# Fitting a minibinder to a carboxymuconolactone decarboxylase-like domain

A largely helical site that mixes aromatic and aliphatic side chains with charged ones poses a chemical problem: a binder has to cover the greasy parts without burying polar groups that have no partner. Here the site belonged to a carboxymuconolactone decarboxylase-like domain-containing protein from Pseudomonadota, and the binder had 63 residues. All structures and binding effects below were computed, not measured.

Target sequence: MTQRLNYFQVSAELSKHYLDFSAALKKKAVIREFNDLVTIRASQLNGCGFCLDMHIKQAKIGGERELRLHHIAIWRESTLFSPRERAALEWTEALTALHPHGVSDAVYEQVRGQLSEEEISDLTFLVVGINGWNRLNVAFRTEPGSADAAFGLDKAGLR

Starting binder: GLEEAAKEFKRLFDRAKKDPDYLQEPIDFFLSQDSEFITFALKKFPDNPNIVNFISFLPVYML

In silico complex, binder last:
Amino acid sequence: MTQRLNYFQVSAELSKHYLDFSAALKKKAVIREFNDLVTIRASQLNGCGFCLDMHIKQAKIGGERELRLHHIAIWRESTLFSPRERAALEWTEALTALHPHGVSDAVYEQVRGQLSEEEISDLTFLVVGINGWNRLNVAFRTEPGSADAAFGLDKAGLR
Amino acid sequence: GLEEAAKEFKRLFDRAKKDPDYLQEPIDFFLSQDSEFITFALKKFPDNPNIVNFISFLPVYML
């Protein structure tokens, strides 16, 4: 095992609060619509192998079209994503590879053209949430695939 | 108490291990507990890597 530290054991109270935040996010309609795209794209950009490996497997088990999964990394060149999905991907990138001067009004207006105020607000919390989990697992070197047996992810048929 | 909660969690988890269609049951049970349960369960099942990994990485799975 290459893991540096089990943060859930060492910081159980903080971890539980952050888990409860994730559970609350899961209840929002916009999160259920975009969760796979957002979590996969953020994990690619942050280099979180554990999170990427898990979310790809979950998406495939959930019936996601495999070609769409491959296209997430190059979504600007893809024809497989709706205008709403492209807005979510744009927003995810802007907040994950955050520019020192923040997010431009132009980008915000583009995303608002597809998403309501409530949707963009909730989506922003999803982006913050997955970025937080990415940082924890990168910092402590959680091995990709190590939790597959615990969550039945072998069903994805990916090795 | 915590001992009884850990026994119920183990029962639900073992069922879900046999049939992943039941995975939501131990998830919902774990979410209903507070952080004291995390510490207790990890101490009670230190040599069960599936339970340790379930508890430790449920947040990523949930997202």
């Amino acid at each position: 095992m290459t893991q540096r530290l089990n943060y859930f054991q060492v910081s159980a109270e903080l971890s539980k609060h952050y888990l409860d935040f994730s559970a609350a996010l899961k209840k929002k309609a916009v999160i259920r619509e975009f969760n796979d795209l957002v979590t996969i794209r953020a994990s690619q950009l942050n280099g979180c192998g554990f999170c990427l490996d898990m979310h790809i497997k979950q998406a495939k088990i959930g019936g996601e079209r495999e070609l769409r999964l491959h296209h997430i990394a190059i979504w600007r060149e893809s024809t497989l994503f709706s205008p709403r999905e492209r807005a979510a991907l744009e927003w995810t990138e802007a907040l994950t590879a955050l520019h020192p001067h923040g997010v431009s009004d132009a980008v915000y207006e583009q995303v608002r053209g597809q998403l309501s105020e409530e949707e963009i607000s909730d989506l922003t919390f999803l982006v913050v949430g997955i970025n937080g989990w990415n940082r924890l697992n990168v910092a402590f070197r959680t091995e990709p695939g190590s939790a597959d047996a615990a969550f039945g992810l072998d069903k994805a048929g990916l090795r | 108490g915590l001992e009884e909660a850990a026994k119920e969690f183990k029962r639900l988890f073992d069922r879900a291990k046999k049939d992943p269609d039941y995975l939501q049951e131990p998830i919902d049970f774990f979410l209903s507990q507070d952080s004291e349960f995390i510490t207790f369960a990890l101490k009670k099942f230190p040599d069960n890597p599936n339970i340790v990994n379930f508890i430790s990485f449920l947040p990523v799975y949930m997202l």

Each variant was built on the baseline, meaning the best design up to that point, and compared with it. Substitutions always refer to the binder.

## Helix 2 and the helix 4 face

Phe30Val shrank a helix 2 residue that lay against target Phe8 and Leu19. The variant was predicted to bind tighter and became the baseline. Val30 only grazed target Lys16 and Leu19, and helix 3 lost some packing, but binder Phe57 reached target Tyr7. Removing the ring may have let the binder settle differently.

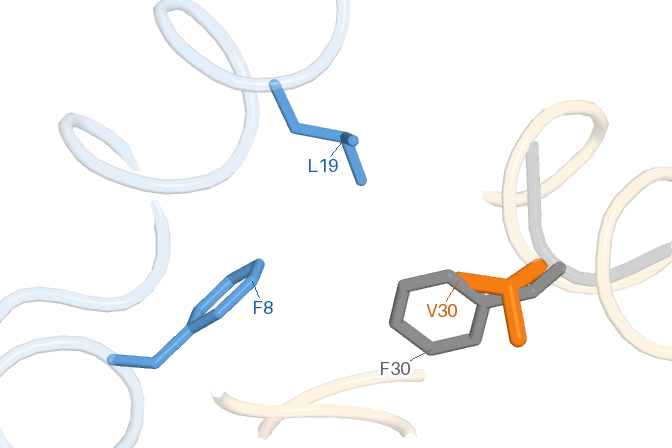
Phe30Val beside target Phe8 and Leu19, with the old side chain gray, the new one orange and target residues blue. Dashes in these pictures mark polar contacts in a single prediction; the text counts only contacts that most of the models share.

Leu23Lys, also in helix 2, replaced a leucine that just brushed target Ala150 and Phe151. Computed binding was unaltered, so leucine stayed. The lysine found no lasting partner, and its flexible chain could probably keep the charge in water.

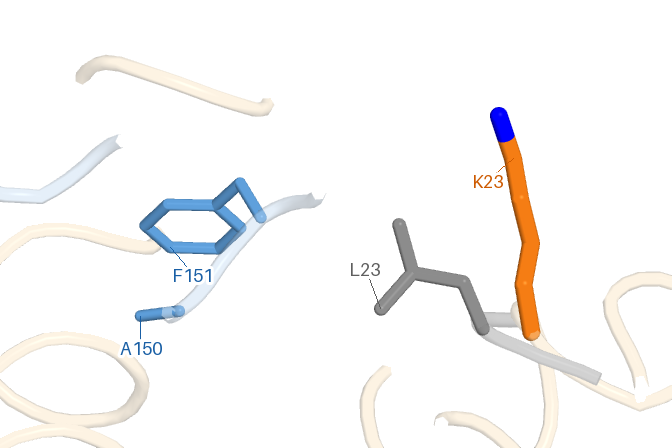
Leu23Lys with target Ala150 and Phe151.

Asn50Leu changed a helix 4 residue resting on target Ala149 and Ala150. The model expected binding to hold, and the baseline stood. Leucine touched only target Ala149, suggesting that extra hydrophobic surface had little to cover here.

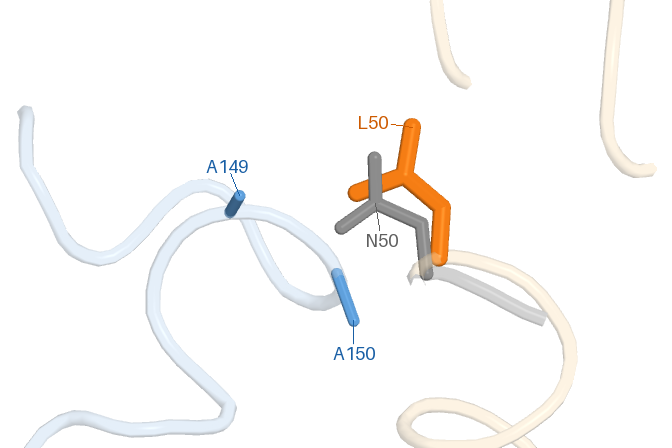
Asn50Leu with target Ala149 and Ala150.

Leu58Phe enlarged a helix 4 side chain packed against target Leu19 and Phe151. It appeared to leave predicted affinity lower and was dropped. The ring kept both partners, but binder Leu63 lost target Ser22 and Trp133, while binder Met62 gained packing. The added bulk may have displaced the binder's C-terminal end.

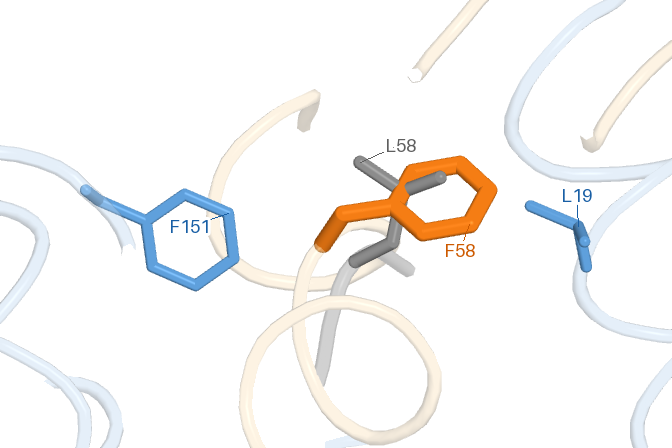
Leu58Phe with target Leu19 and Phe151.

## Helix 3 and the edge near target Ala149

Phe40Tyr added a hydroxyl to a helix 3 residue with no consistent target contact. Variant and baseline were predicted to bind about equally, and phenylalanine remained. Tyrosine did not engage the target either, which likely explains the indifference.

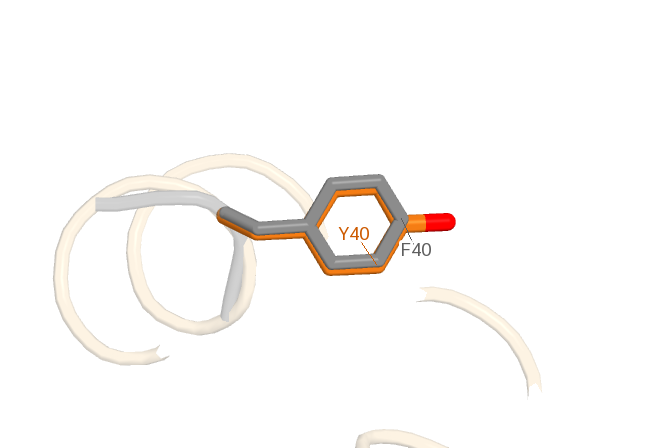
Phe40Tyr, with no target residue near enough to draw.

Lys17Leu, in helix 1, replaced a lysine that hydrogen-bonded to the backbone of target Ala149. The computation gave tighter binding, and the substitution was carried forward. Leucine itself only skimmed target Ala149 and Ala150, and binder Asn50 lost its packing on them. However, binder Phe13 met target Ala150, binder Pro20 met target Gly152, and binder Asp21 formed a salt bridge with target Lys155. The benefit plausibly came through these neighbors.

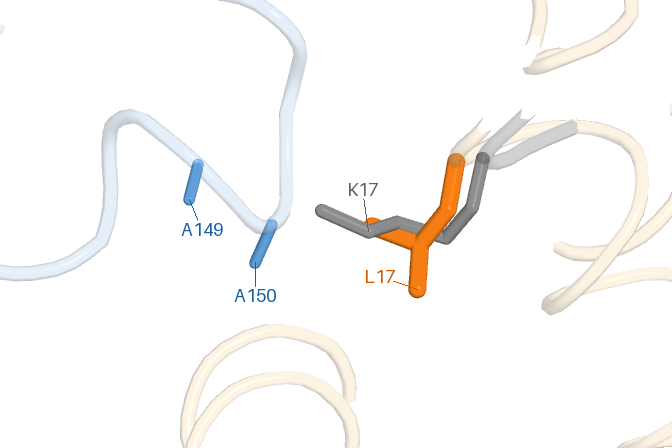
Lys17Leu with target Ala149 and Ala150.

## Around target Phe151

Leu23Val shortened the helix 2 leucine, which by now rested on target Phe151. The model expected binding to fall, so leucine was retained. Valine made no steady contact, and binder Phe13 lost target Ala150. Lysine had also lacked contacts here without penalty, so perhaps the leucine mattered more in this baseline, or a β-branched residue suited this spot in the helix poorly.

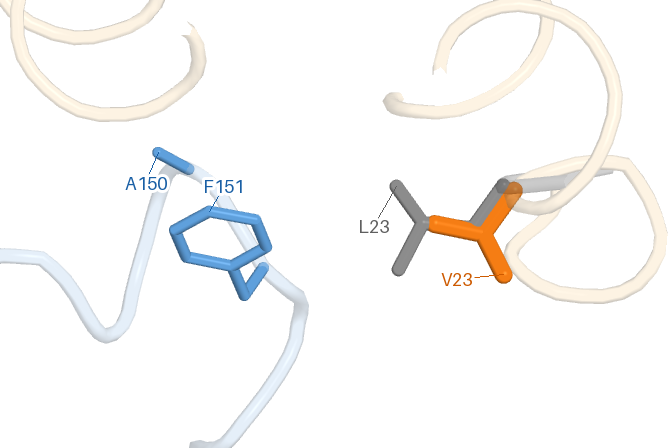
Leu23Val with target Ala150 and Phe151.

Leu58Asn put an amide where leucine contacted target Leu19 and Phe151. Predicted affinity came out far lower, and the variant was set aside. Asparagine scarcely reached either partner, and binder Val60 lost both its packing on target Cys51 and its backbone hydrogen bond to target His55. With phenylalanine also disfavored, the position seemed to need a hydrophobic side chain of about leucine's size.

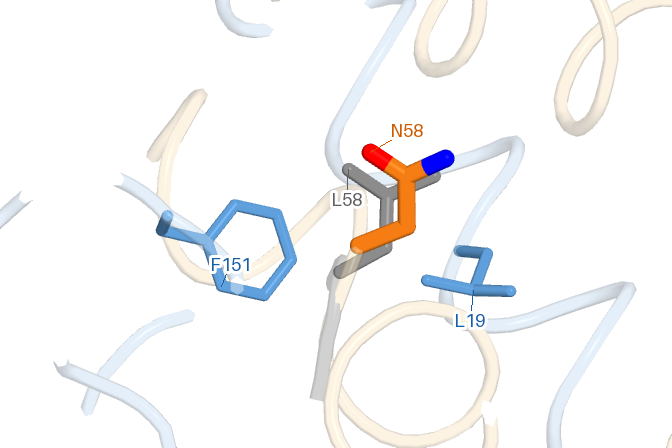
Leu58Asn with target Leu19 and Phe151.

Asn53Tyr and Phe54Met came together in helix 4. Binder Asn53 had hydrogen-bonded to the backbone of target Ser146 and touched target Ala147, while binder Phe54 leaned on target Phe151. This variant was predicted to bind more weakly than the baseline and was not kept. Tyrosine touched both of asparagine's partners without the hydrogen bond, and methionine still reached target Phe151. Losing the bond, the aromatic pairing or both could have been responsible.

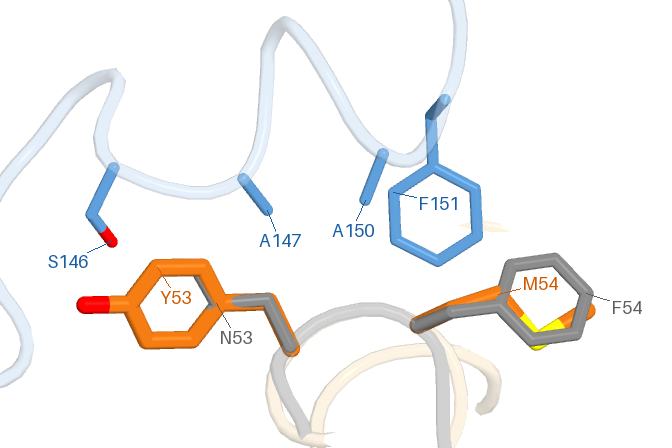
Asn53Tyr and Phe54Met with target Ser146, Ala147, Ala150 and Phe151.

## The pocket at target Phe50 and Trp133

Val60Trp enlarged a helix 4 valine that sat among target Phe50, Cys51, Met54 and Trp133, with its backbone hydrogen-bonded to target His55. Computed binding was far weaker, and valine stayed. Tryptophan gained a hydrogen bond to target Tyr7 and packing on target Asn137, but gave up target Met54 and the His55 bond. The indole was probably too large to sit as valine had, whatever new contacts it found.

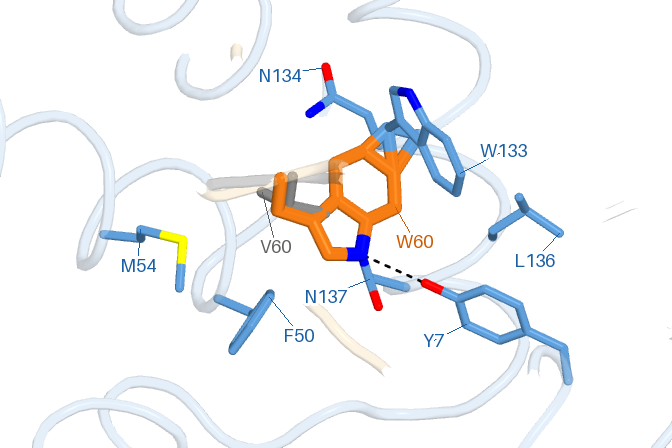
Val60Trp among target residues including Tyr7, Phe50, Met54, Trp133 and Asn137.

## The flanks on helices 1 and 3

Leu17Ala and Leu42Val trimmed two leucines, the first lightly touching target Ala149 and Ala150, the second reaching from helix 3 to target Gln9. The model expected binding to fall, and both leucines were retained. Val42 still touched target Gln9, whereas Ala17 had no stable contact, and the interactions gained earlier by binder Phe13, Pro20 and Asp21 disappeared. That pointed toward position 17, although neither substitution was tested alone.

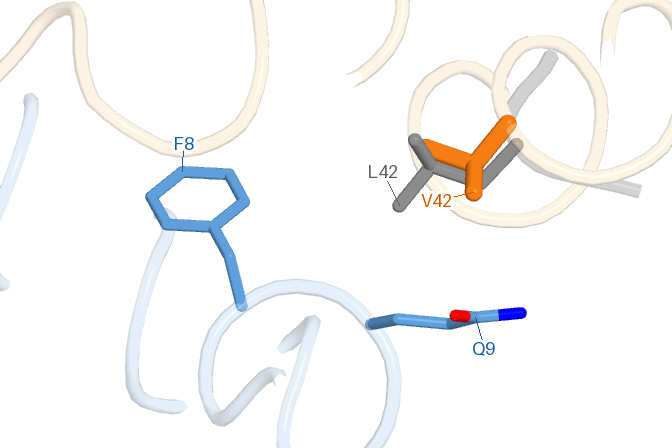
Leu42Val with target Phe8 and Gln9.

Leu17Phe put a ring in place of the same leucine beside target Ala149 and Ala150. It seemed to leave predicted affinity where it was, so the baseline stood. Phenylalanine settled on target Ala149 while binder Phe13 lost target Ala150, possibly an even trade. Either large hydrophobic residue appeared able to support this edge.

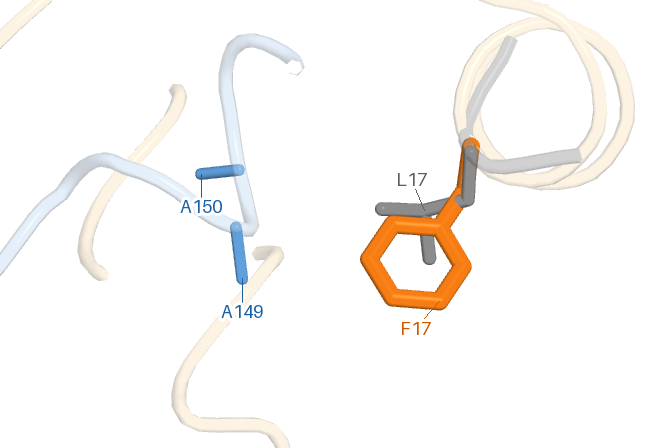
Leu17Phe with target Ala149 and Ala150.

## The loops and the end of helix 4

Gln33Lys and Leu63Ile changed two loop residues. Binder Gln33 had hydrogen-bonded through its backbone to target Lys16, and the terminal Leu63 had touched target Ser22, Leu25, Ile130 and Trp133. The variant was predicted to bind tighter, and both substitutions entered the baseline. Lys33 kept the same backbone bond. Ile63 exchanged target Ser22 for Leu126 and Gly129, kept the other partners and made a backbone hydrogen bond to target Asn35. A snugger fit of isoleucine in this hydrophobic pocket was a plausible cause, but the pair was never separated.

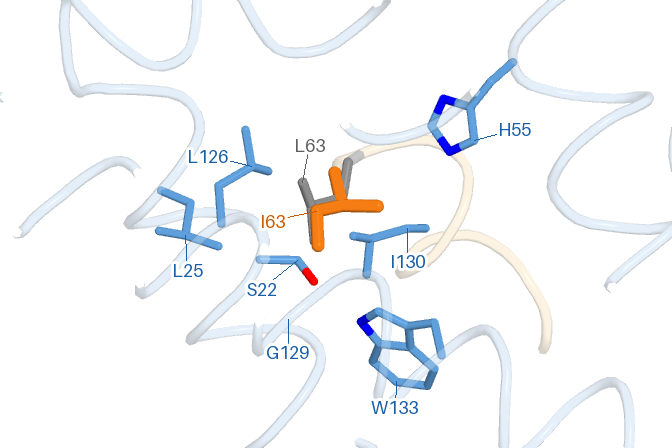
Leu63Ile among target residues including Ser22, Leu25, Leu126, Gly129, Ile130 and Trp133.

Pro59Gly removed a helix 4 proline that contacted target Phe8, Leu19 and Trp133 and made a backbone hydrogen bond to target Ser22. Computed binding was tighter, and glycine was carried forward. Gly59 kept only the hydrogen bond, while binder Ile55 and Ser56 gained packing on target Phe8. Without proline's rigid ring, the helix may have been free to lie more comfortably against the target.

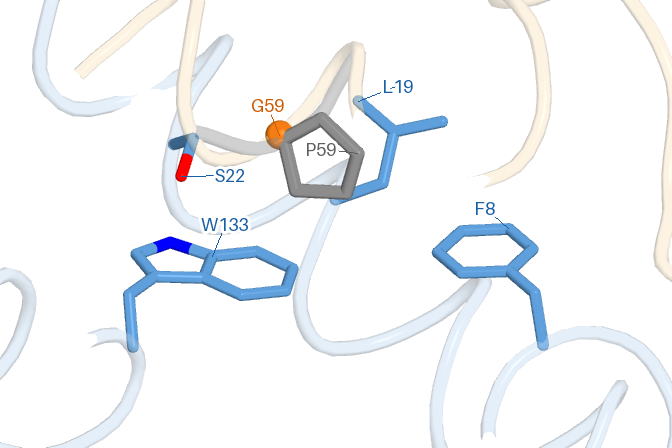
Pro59Gly with target Phe8, Leu19, Ser22 and Trp133.

## The rim along helices 3 and 4

Asn50Asp introduced a charge where asparagine now only grazed target Ala149 and Ala150. The model expected binding to hold, and asparagine stayed. Aspartate made the same faint contacts. As with leucine earlier, the side chain here seemed to matter little.

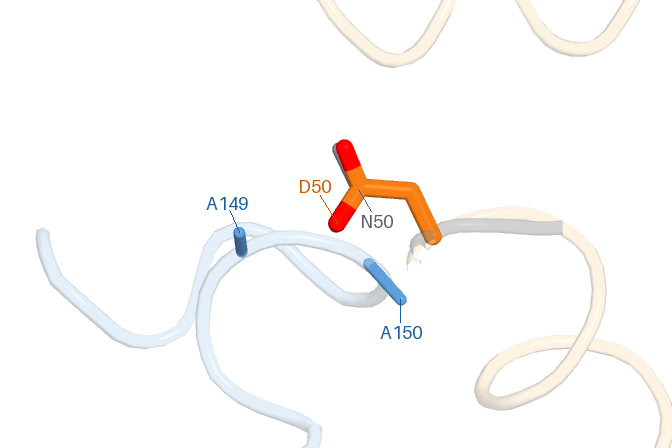
Asn50Asp with target Ala149 and Ala150.

Ile38Glu replaced a helix 3 isoleucine lying against target Phe8. Predicted affinity appeared unchanged, and the substitution was not adopted. Glutamate kept that contact and formed a salt bridge with target Lys16, whose hydrogen bond to the backbone of binder Leu31 moved to Val30. The cost of stripping water from the charges may have cancelled their attraction.

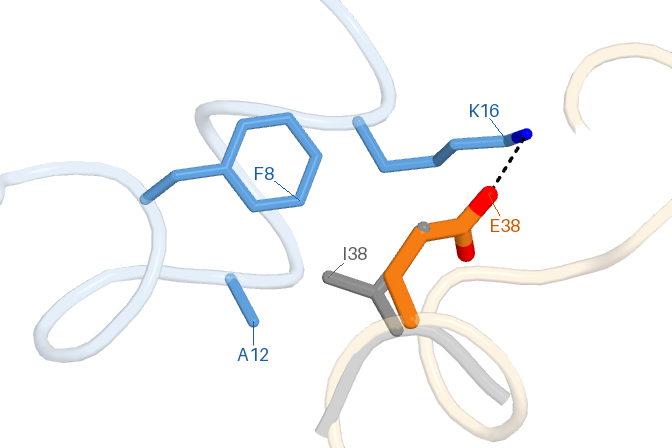
Ile38Glu with target Phe8, Ala12 and Lys16.

Ser56Thr added a methyl group to a helix 4 serine that hydrogen-bonded to target Asn6 and touched target Phe8. Variant and baseline were predicted to bind alike, so serine remained. Threonine preserved both interactions and added packing on target Asn6 and Tyr7. The hydroxyl common to both residues probably mattered more than the extra surface.

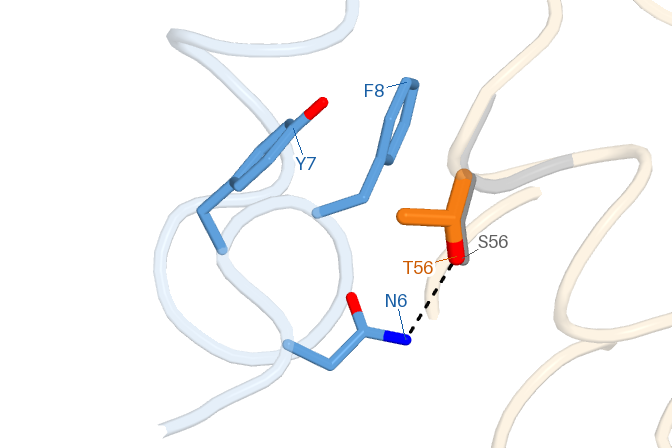
Ser56Thr with target Asn6, Tyr7 and Phe8.

## The whole interface

The best design carried Lys17Leu, Phe30Val, Gln33Lys, Pro59Gly and Leu63Ile. It was predicted to bind far better than the starting binder, with a confidently modelled interface.

Its sequence: GLEEAAKEFKRLFDRALKDPDYLQEPIDFVLSKDSEFITFALKKFPDNPNIVNFISFLGVYMI

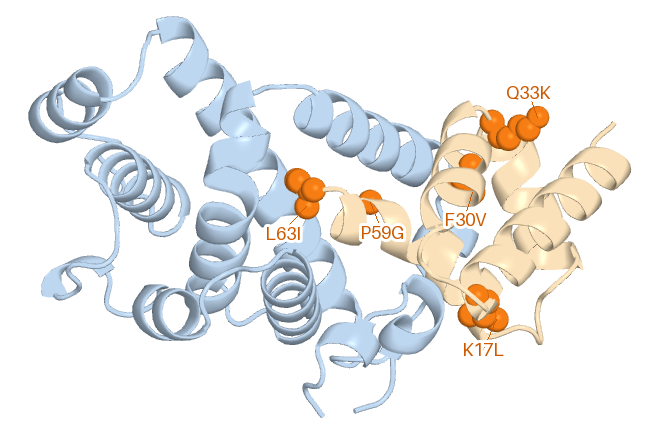
The final complex, with the target pale blue, the binder pale orange and side chains that differ from the start as orange spheres.

The predictions favored an interface carried by binder helix 4 and the C-terminus, with aliphatic side chains sized to their pockets. That meant leucine at 58 against target Leu19 and Phe151, valine at 60 against target Phe50, Met54 and Trp133, and isoleucine at 63 (tested only alongside Lys33) near target Leu25 and Ile130. Glycine was preferred to proline at 59, and backbone hydrogen bonds tied binder residues 59 to 63 to target Ser22, His55, Gln58, Lys26 and Asn35.

Around that core, the predictions favored a binder with valine over phenylalanine at 30, leucine or phenylalanine at 17, and the Asn53 and Phe54 pair intact. They argued most strongly against asparagine at 58 and tryptophan at 60, and also against phenylalanine at 58, valine at 23, and shortening 17 and 42 together. The substitutions tried at 38, 40, 50 and 56 made little predicted difference, even when they added a salt bridge or extra packing.